Interviewer: The surface this nanobody covers on glutaredoxin 2, from an unclassified Nocardioides, takes in a helix, the neighbouring strands and a connecting loop.

The target sequence is: MPLIPPVHHSAGTPATGSQPAAAMRVTVVESEACHFCEDALAALSGFAQDHEFALDVVDIRSQTGQALVQRHRPSLTPLVLVDGEFFSQGRLPRRKFAKLLTARGLDG

The starting nanobody is: QVQLQESGGGLVQAGGSLRLSCAASGSIDRNTLMGWYRQAPGKQRELVAVILAGYTRYADSVKGRFTISRDNAKNTVYLQMDSLRPEDTAVYYCNALTLTYTRSNYWGQGTQVTVSS

The two are predicted to dock like this:
Amino acid sequence: MPLIPPVHHSAGTPATGSQPAAAMRVTVVESEACHFCEDALAALSGFAQDHEFALDVVDIRSQTGQALVQRHRPSLTPLVLVDGEFFSQGRLPRRKFAKLLTARGLDG
Amino acid sequence: QVQLQESGGGLVQAGGSLRLSCAASGSIDRNTLMGWYRQAPGKQRELVAVILAGYTRYADSVKGRFTISRDNAKNTVYLQMDSLRPEDTAVYYCNALTLTYTRSNYWGQGTQVTVSS
């Protein structure tokens, strides 16, 4: 039986005009029958279990997926964005992603 | 809130098969990492299999024998366990991890699987 730690209540009103720092968001635009997509999502799901970033999996055929492809013009799937900015296409560079987690203070 | 209910555990002879089910209540979408974990007596809970948006990943010890799948219409995740070994004896837990900015982690109560030699 796992212990659930006590929840710290945050009852205060946020400071005027600000929000809590957003977690890093990783977006993956994937296609069917895509070996690189399978590899990337296996890696990213593992990272996401150990590190607190958001992961959004977007079908290339969706309206959102098509808009991202038009904007970033990748030559390979998956297209991987970090906070909306191009990170990689095709094979996910695991070492580069791990370094990004460290740079963002998400390695702990 | 998400609640998870496992079923399908039991006693089976080595070489046999079982299918575990995890029925979810509440909102589960393609960006929710669903999975199965197991804990044998005296050991730490360990990953068995996960599924995210149709993509699966397995512990090395179960590859080729276990299959995770998801039925979105029934809001249910399955673990098909074939070629069972006594070493697979454990309590199996369903897990849901929402991968939004405010991440939420949900666990089921567990179901016992016992594999006799």

Numbering is sequential along each chain, without an antibody scheme. How should we read the mutants?

Designer: All structures and binding effects here are model predictions, not experimental findings. Each mutant carries swaps in the binder and is compared with the template, the best design so far, from which it is made.

Interviewer: What happens with valine in place of Ala53, arginine in place of Tyr55, phenylalanine in place of Tyr101 and glutamate in place of Arg103?

Designer: The mutant ranks far worse and has no reliable pose. In the template, binder Tyr55 and Tyr101 hydrogen-bond to target Glu30 and Arg25 respectively, and binder Arg103 to the target backbone at Ala48, His51 and Phe53. Phenylalanine lacks the hydroxyl and glutamate cannot donate arginine's bonds, so several losses may combine.

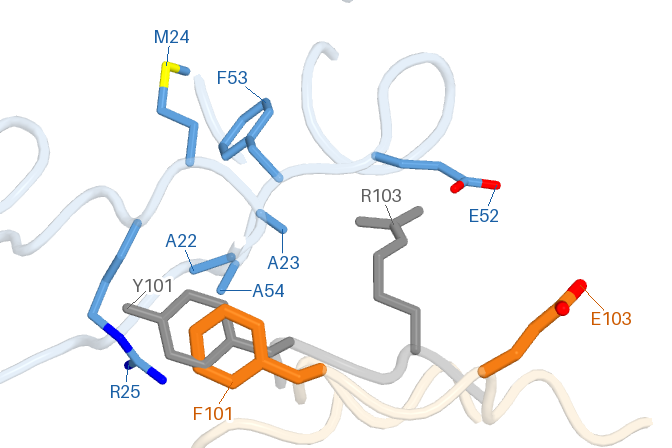
Glutamate in place of Arg103 and phenylalanine in place of Tyr101 on the template's pose, old side chains gray and new orange, with target Arg25, Glu52 and Phe53 in blue. Dashes in these pictures mark polar contacts in a single prediction; the text counts only contacts that most of the models share.

Interviewer: And threonine in place of Asn31, lysine in place of Arg57, serine in place of Thr100 and glycine in place of Thr102?

Designer: Predicted binding is much weaker, with no dependable placement. The template's Asn31 hydrogen-bonds to target Asp56 and the Val57 backbone, and its Arg57 to target Gln49 and the Ala42 backbone. Similar side chains may miss those geometries, though no swap is isolated.

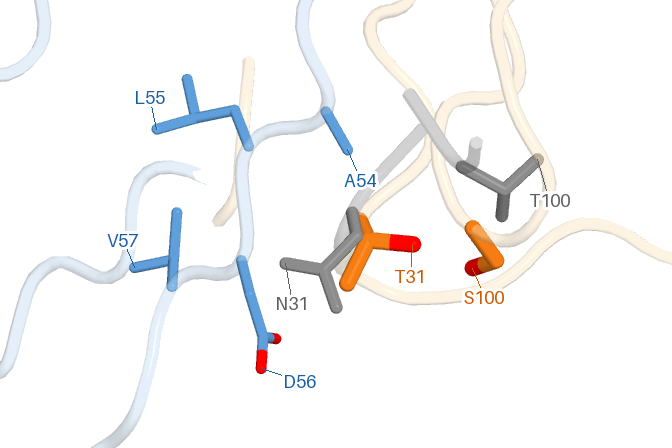
Threonine in place of Asn31 and serine in place of Thr100, on the template's pose beside target Ala54 and Asp56.

Interviewer: What about lysine in place of Tyr55, serine in place of Arg57, glutamine in place of Tyr101 and threonine in place of Arg103?

Designer: This is a far poorer predicted binder, and its pose is uncertain. Binder Tyr55 lies against Cys37, Glu38 and Leu41 on the target helix. Removing that ring, another tyrosine and two arginines plausibly costs both packing and hydrogen bonds.

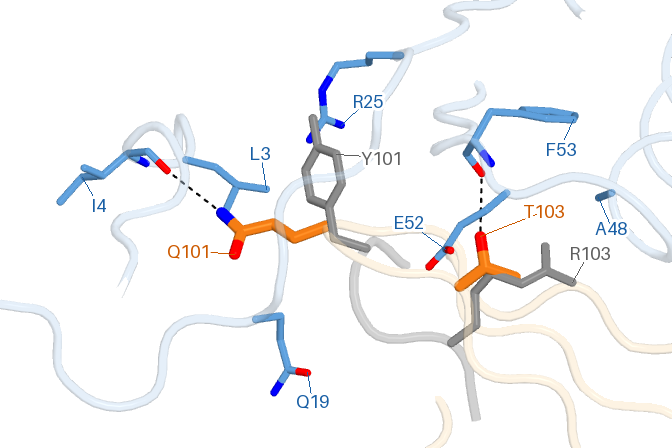
Threonine in place of Arg103 and glutamine in place of Tyr101, with target Arg25, Ala48 and Glu52.

Interviewer: Take isoleucine in place of Arg30, with tyrosine in place of each of Leu52, Leu99 and Thr100.

Designer: The modelled interaction gets much weaker, leaving no trustworthy pose. Isoleucine cannot keep binder Arg30's salt bridge to target Glu30. The rings may also crowd the places where binder Leu52 meets target Val57 and binder Leu99 meets target Ala48 and Leu55.

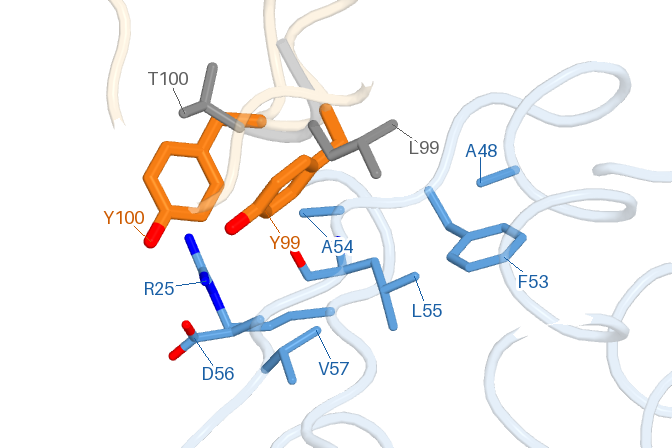
Tyrosine in place of Leu99 and Thr100, on the template's pose beside target Ala48, Ala54 and Leu55.

Interviewer: How about phenylalanine in place of Asn31, threonine in place of Val50, methionine in place of Leu97 and lysine in place of Tyr101?

Designer: It ranks far worse and cannot be placed reliably. Phenylalanine lacks Asn31's polar side chain, and lysine brings a positive charge where binder Tyr101 meets target Arg25. Either could hurt.

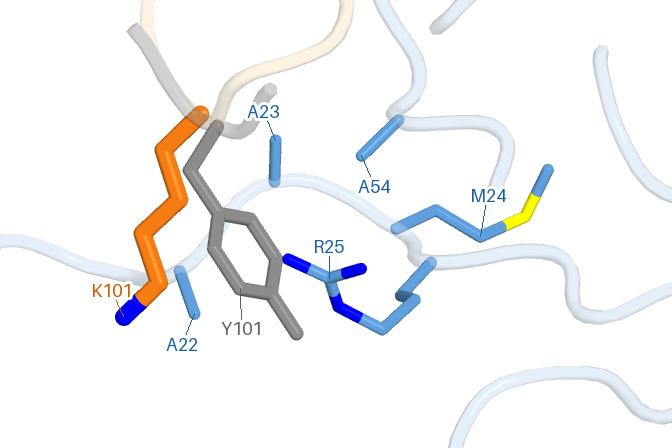
Lysine in place of Tyr101, on the template's pose beside target Ala23 and Arg25.

Interviewer: And serine in place of Arg30, leucine in place of Arg57, valine in place of Leu97 and serine in place of Leu99?

Designer: The mutant is predicted to bind much more weakly, with no clear pose. The new side chains cannot reproduce the arginines' polar links to target Glu30 and Gln49, and serine offers target Leu55 little greasy surface. Their separate effects are unknown.

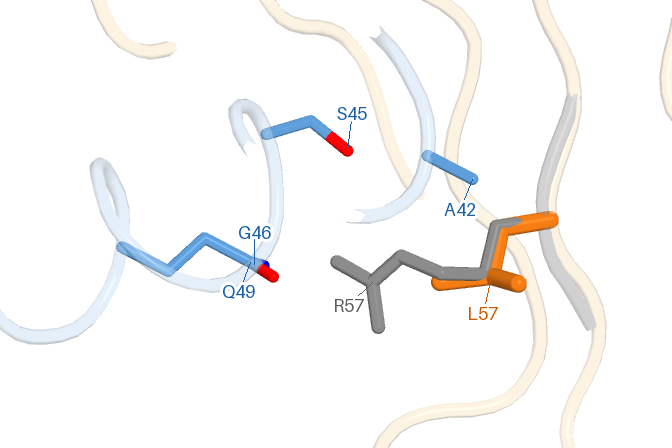
Leucine in place of Arg57, on the template's pose beside target Ala42 and Gln49.

Interviewer: What of serine in place of Tyr55, isoleucine in place of both Leu99 and Tyr101, and threonine in place of Arg103?

Designer: It ranks far worse, and its placement is unresolved. Two interface rings disappear, and threonine is probably too short to reach the target backbone that binder Arg103 holds.

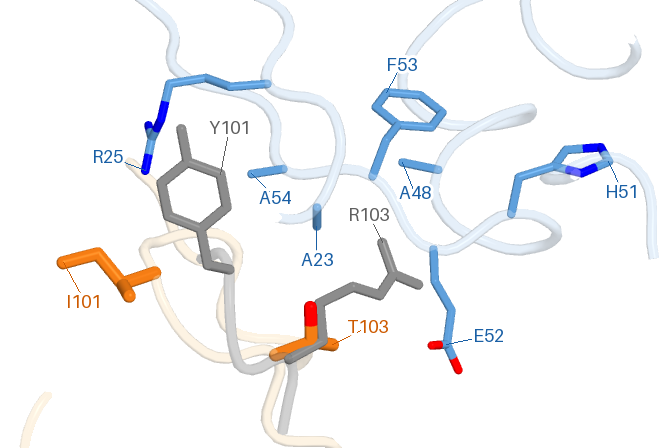
Threonine in place of Arg103 and isoleucine in place of Tyr101, on the template's pose beside target Arg25, His51 and Phe53.

Interviewer: What does serine in place of Asn31 do?

Designer: Predicted binding is about the same, so the starting design remains the template. Serine keeps the hydrogen bonds to target Asp56 and the Val57 backbone, suggesting a small polar residue suffices. The pose shifts, and binder Tyr55 loses its packing against target Glu30, while binder Arg103 loses its bond to target Phe53.

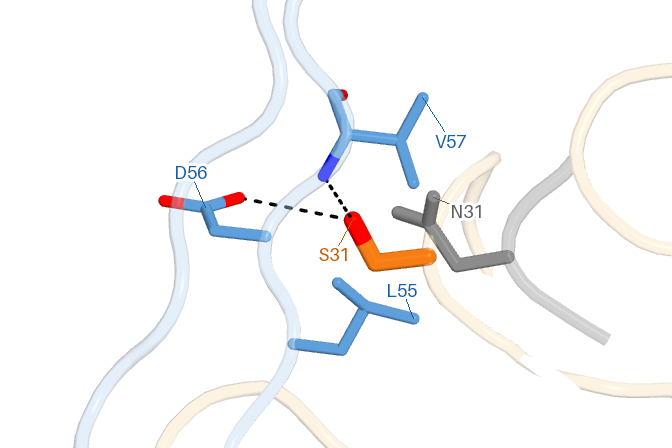
Serine in place of Asn31, with target Asp56 and Val57.

Interviewer: And valine in place of Tyr101?

Designer: The modelled interaction gets stronger, and this becomes the template. Tyrosine's hydrogen bond and packing with target Arg25 give way to valine resting against target Ala23. That small nonpolar pairing may help, but the pose also shifts, so the cause need not be local.

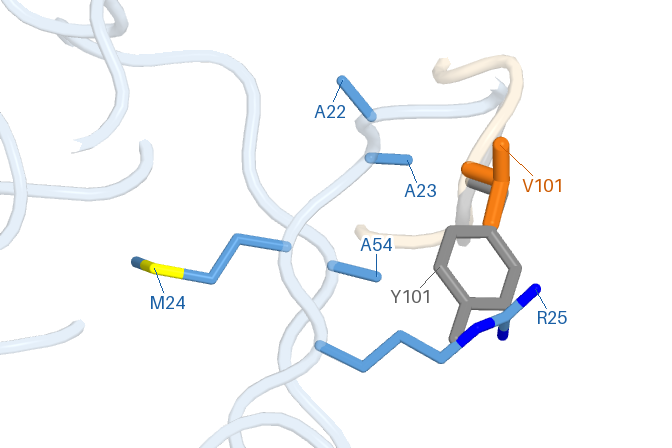
Valine in place of Tyr101, with target Ala23 and Arg25.

Interviewer: What about serine in place of both Asn31 and Gly54, tyrosine in place of Val101 and aspartate in place of Asn105?

Designer: This ranks better, and all four swaps carry forward. Where glycine has no steady contact, binder Ser54 hydrogen-bonds to target Glu30 through both backbone and side chain, a good match for a carboxylate. The restored Tyr101 lies against target Ala23 and Glu52, Ser31 keeps the bond to target Val57, and Asp105 only grazes target His9.

In the shifted pose, binder Arg30 gains packing against target Asp59 but loses its hydrogen bond to Val57, and binder Leu33 and Tyr37 let go of target Gln49. Ser54 is a plausible contributor, but nothing isolates it.

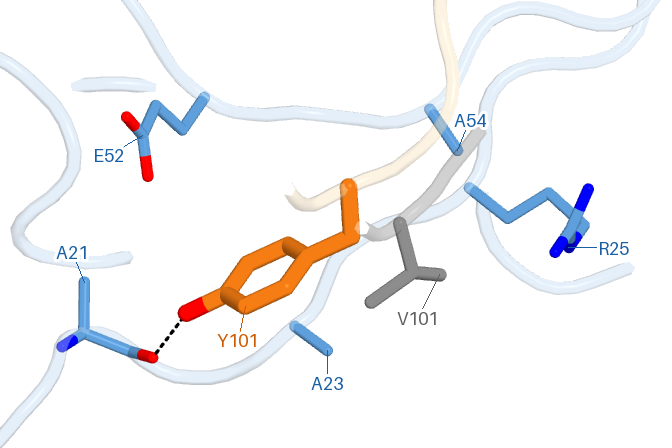
Tyrosine in place of Val101, with target Ala23, Arg25 and Glu52.

Interviewer: How does asparagine in place of Arg57 fare?

Designer: It ranks about level, and the template stays. By now binder Arg57 only brushes target Pro2, and asparagine likewise skims Pro2, Leu3 and Ile4, so little seems at stake. Binder Tyr101 adds packing against target Ala54 without evident benefit.

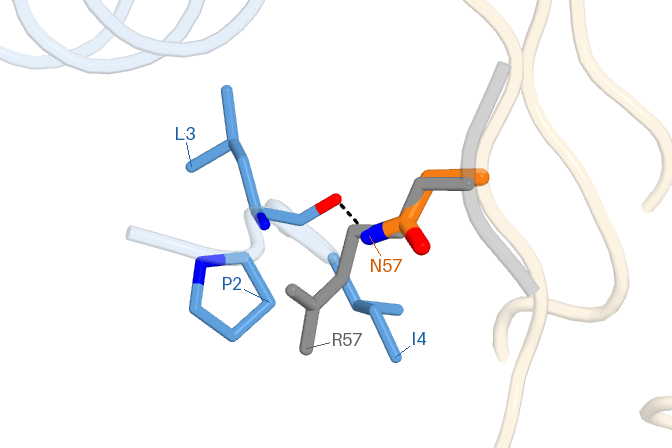
Asparagine in place of Arg57, with target Pro2, Leu3 and Ile4.

Interviewer: Take alanine in place of Met34, glycine in place of Ala53, tryptophan in place of Tyr55 and asparagine in place of Arg57.

Designer: That is a better predicted binder and the new template. Binder Tyr55 covers target Leu41 and Ala42, whereas tryptophan's broader ring also reaches Glu38 and Ser45 along the helix. Gly53 gives up alanine's packing against target Val57, but as the pose shifts, binder Leu52 settles against target Ser45 and Val57, and binder Arg30 against target Val58. The binder's Ala34 and Asn57 make little or no contact. Wider helix coverage may explain the gain, though the credit belongs to the set.

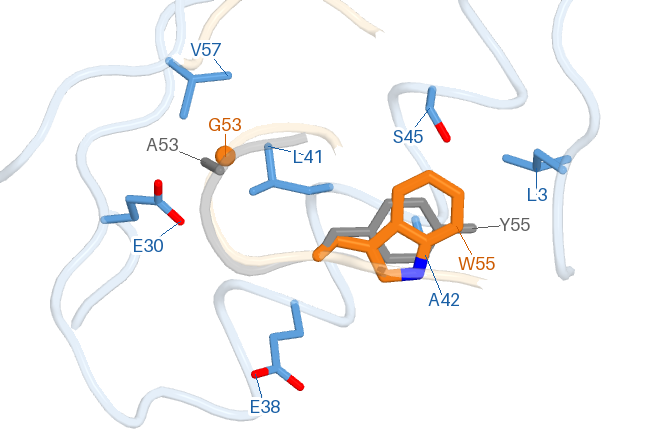
Tryptophan in place of Tyr55 and glycine in place of Ala53, with target Glu38, Leu41, Ala42, Ser45 and Val57.

Interviewer: What does serine in place of Arg103 do?

Designer: Predicted binding becomes far weaker, and no reliable pose remains. Arginine hydrogen-bonds to the target backbone at Ala48, His51 and Phe53, where the helix runs into a loop. Exposed carbonyls at a helix end suit a long, positive donor, and serine probably cannot span them. Here one swap accounts for the loss.

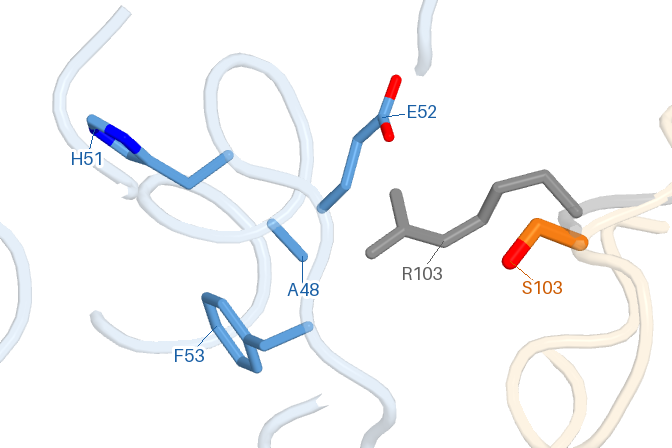
Serine in place of Arg103, on the template's pose beside target Ala48, His51 and Phe53.

Interviewer: And serine in place of Leu33?

Designer: The mutant ranks far worse. Neither residue steadily touches the target, yet binder Leu52 loses its packing against target Leu41, Ser45 and Val57. The inference is that Leu33 supports the interface from within the binder, perhaps by positioning Leu52.

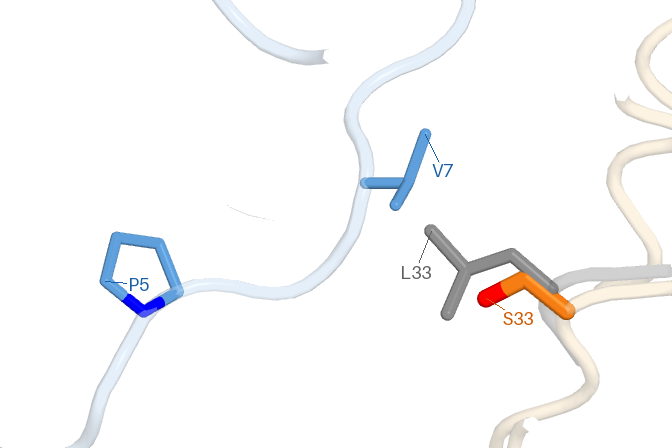
Serine in place of Leu33, with target Pro5 and Val7.

Interviewer: How about phenylalanine in place of Asn57, tyrosine in place of Leu99, threonine in place of Ser104 and glycine in place of Tyr106?

Designer: The modelled interaction gets much weaker, and the pose is doubtful. Of these binder residues, only Leu99 has substantial contact, packing against target Leu55 and pairing with its backbone. Tyrosine may fit poorly there, although the other swaps could disturb the binder's loops.

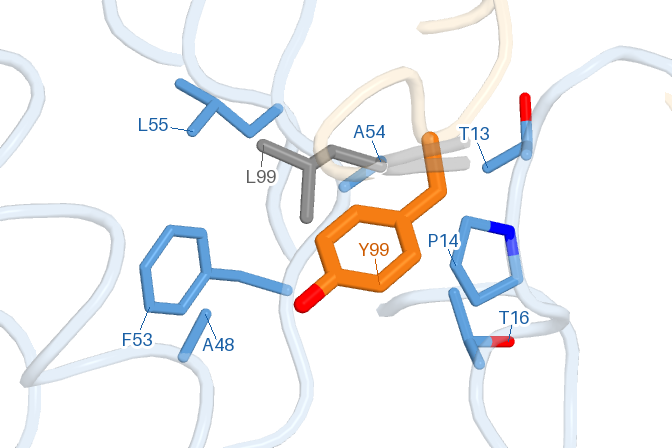
Tyrosine in place of Leu99, with target Ala48, Phe53 and Leu55.

Interviewer: What of threonine in place of Ser31, aspartate in place of Gly53, serine in place of Thr100 and leucine in place of Tyr101?

Designer: It is a much poorer predicted binder, with no settled placement. Aspartate may be repelled by nearby target Glu30, and leucine cannot make the hydrogen bond that this template's Tyr101 forms with target Arg25. Neither explanation is tested alone.

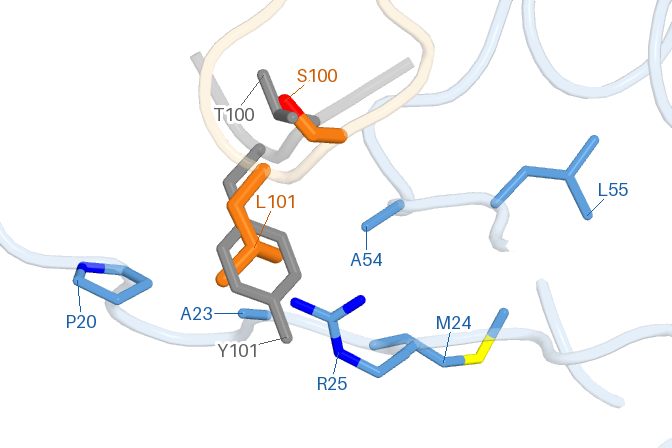
Leucine in place of Tyr101 and serine in place of Thr100, on the template's pose beside target Ala23, Arg25 and Ala54.

Interviewer: And tyrosine in place of Val50, histidine in place of Tyr101, glutamine in place of Arg103 and glutamate in place of Asp105?

Designer: This ranks far worse and has no convincing pose. Losing binder Arg103's hold on the target backbone could be enough, judging from the lone serine swap there, but the other changes may contribute.

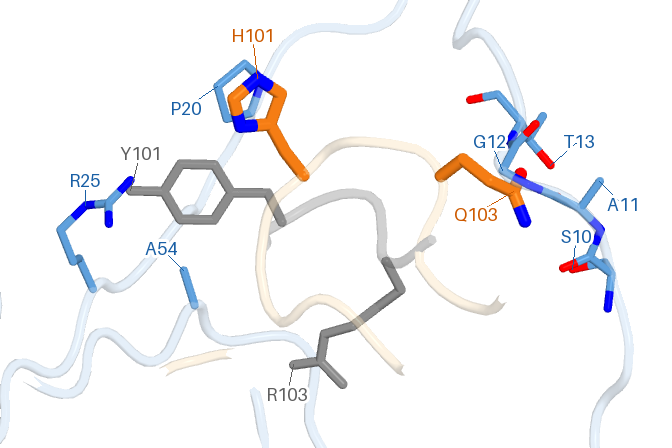
Glutamine in place of Arg103 and histidine in place of Tyr101, on the template's pose with target Arg25 and Ala54.

Interviewer: What happens with lysine in place of Asn57?

Designer: Predicted binding is essentially unchanged, and the template stays. Asparagine only skims target Pro2 and Leu3, and lysine finds no steady partner, which fits a peripheral position. The pose shifts and binder Leu52 leaves target Ser45 at no clear cost.

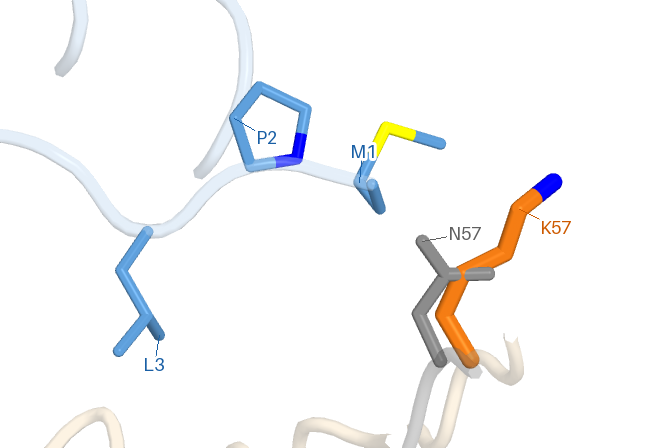
Lysine in place of Asn57, with target Met1, Pro2 and Leu3.

Interviewer: Which design is best overall?

Designer: The current template, which ranks far better than the start and has a confidently predicted interface. It carries serine in place of Asn31 and Gly54, alanine in place of Met34, glycine in place of Ala53, tryptophan in place of Tyr55, asparagine in place of Arg57 and aspartate in place of Asn105.

Its sequence is: QVQLQESGGGLVQAGGSLRLSCAASGSIDRSTLAGWYRQAPGKQRELVAVILGSWTNYADSVKGRFTISRDNAKNTVYLQMDSLRPEDTAVYYCNALTLTYTRSDYWGQGTQVTVSS

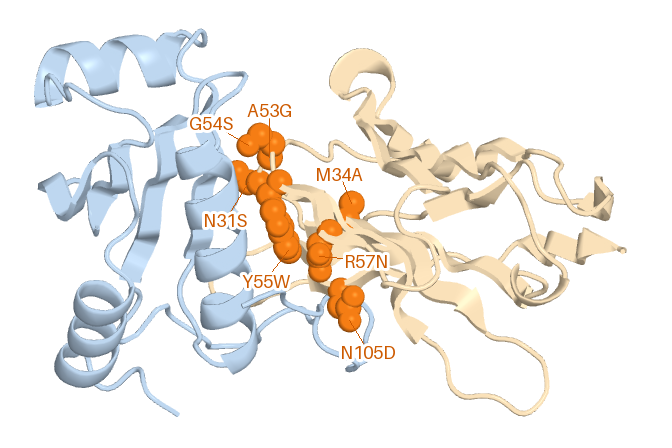
The whole final complex, target pale blue and binder pale orange, with side chains that differ from the start as orange spheres.

Interviewer: So what does this target want from a binder?

Designer: The predictions most clearly favor keeping binder Arg103, which bonds to the backbone at the end of the target helix, and binder Leu33, which appears to support Leu52's packing.

With less direct evidence, they favor a broad aromatic at binder position 55 over the helix, and leucines at 52 and 99 against target Leu41, Val57 and Leu55. Target Glu30 suits donors and positive charge, supplied by binder Ser54 and Arg30, and that arginine also forms a salt bridge with target Asp59. Serine or asparagine serves at binder position 31, bonding to the target's Val57 backbone. Binder position 101 accepts valine or tyrosine depending on context, and 57 tolerates arginine, asparagine or lysine in the later poses.

The predictions disfavor serine at binder positions 103 and 33. Replacing the binder's Arg30 or Leu99, or putting a small or positive residue at 55, also looks risky, though those swaps appear only in combinations.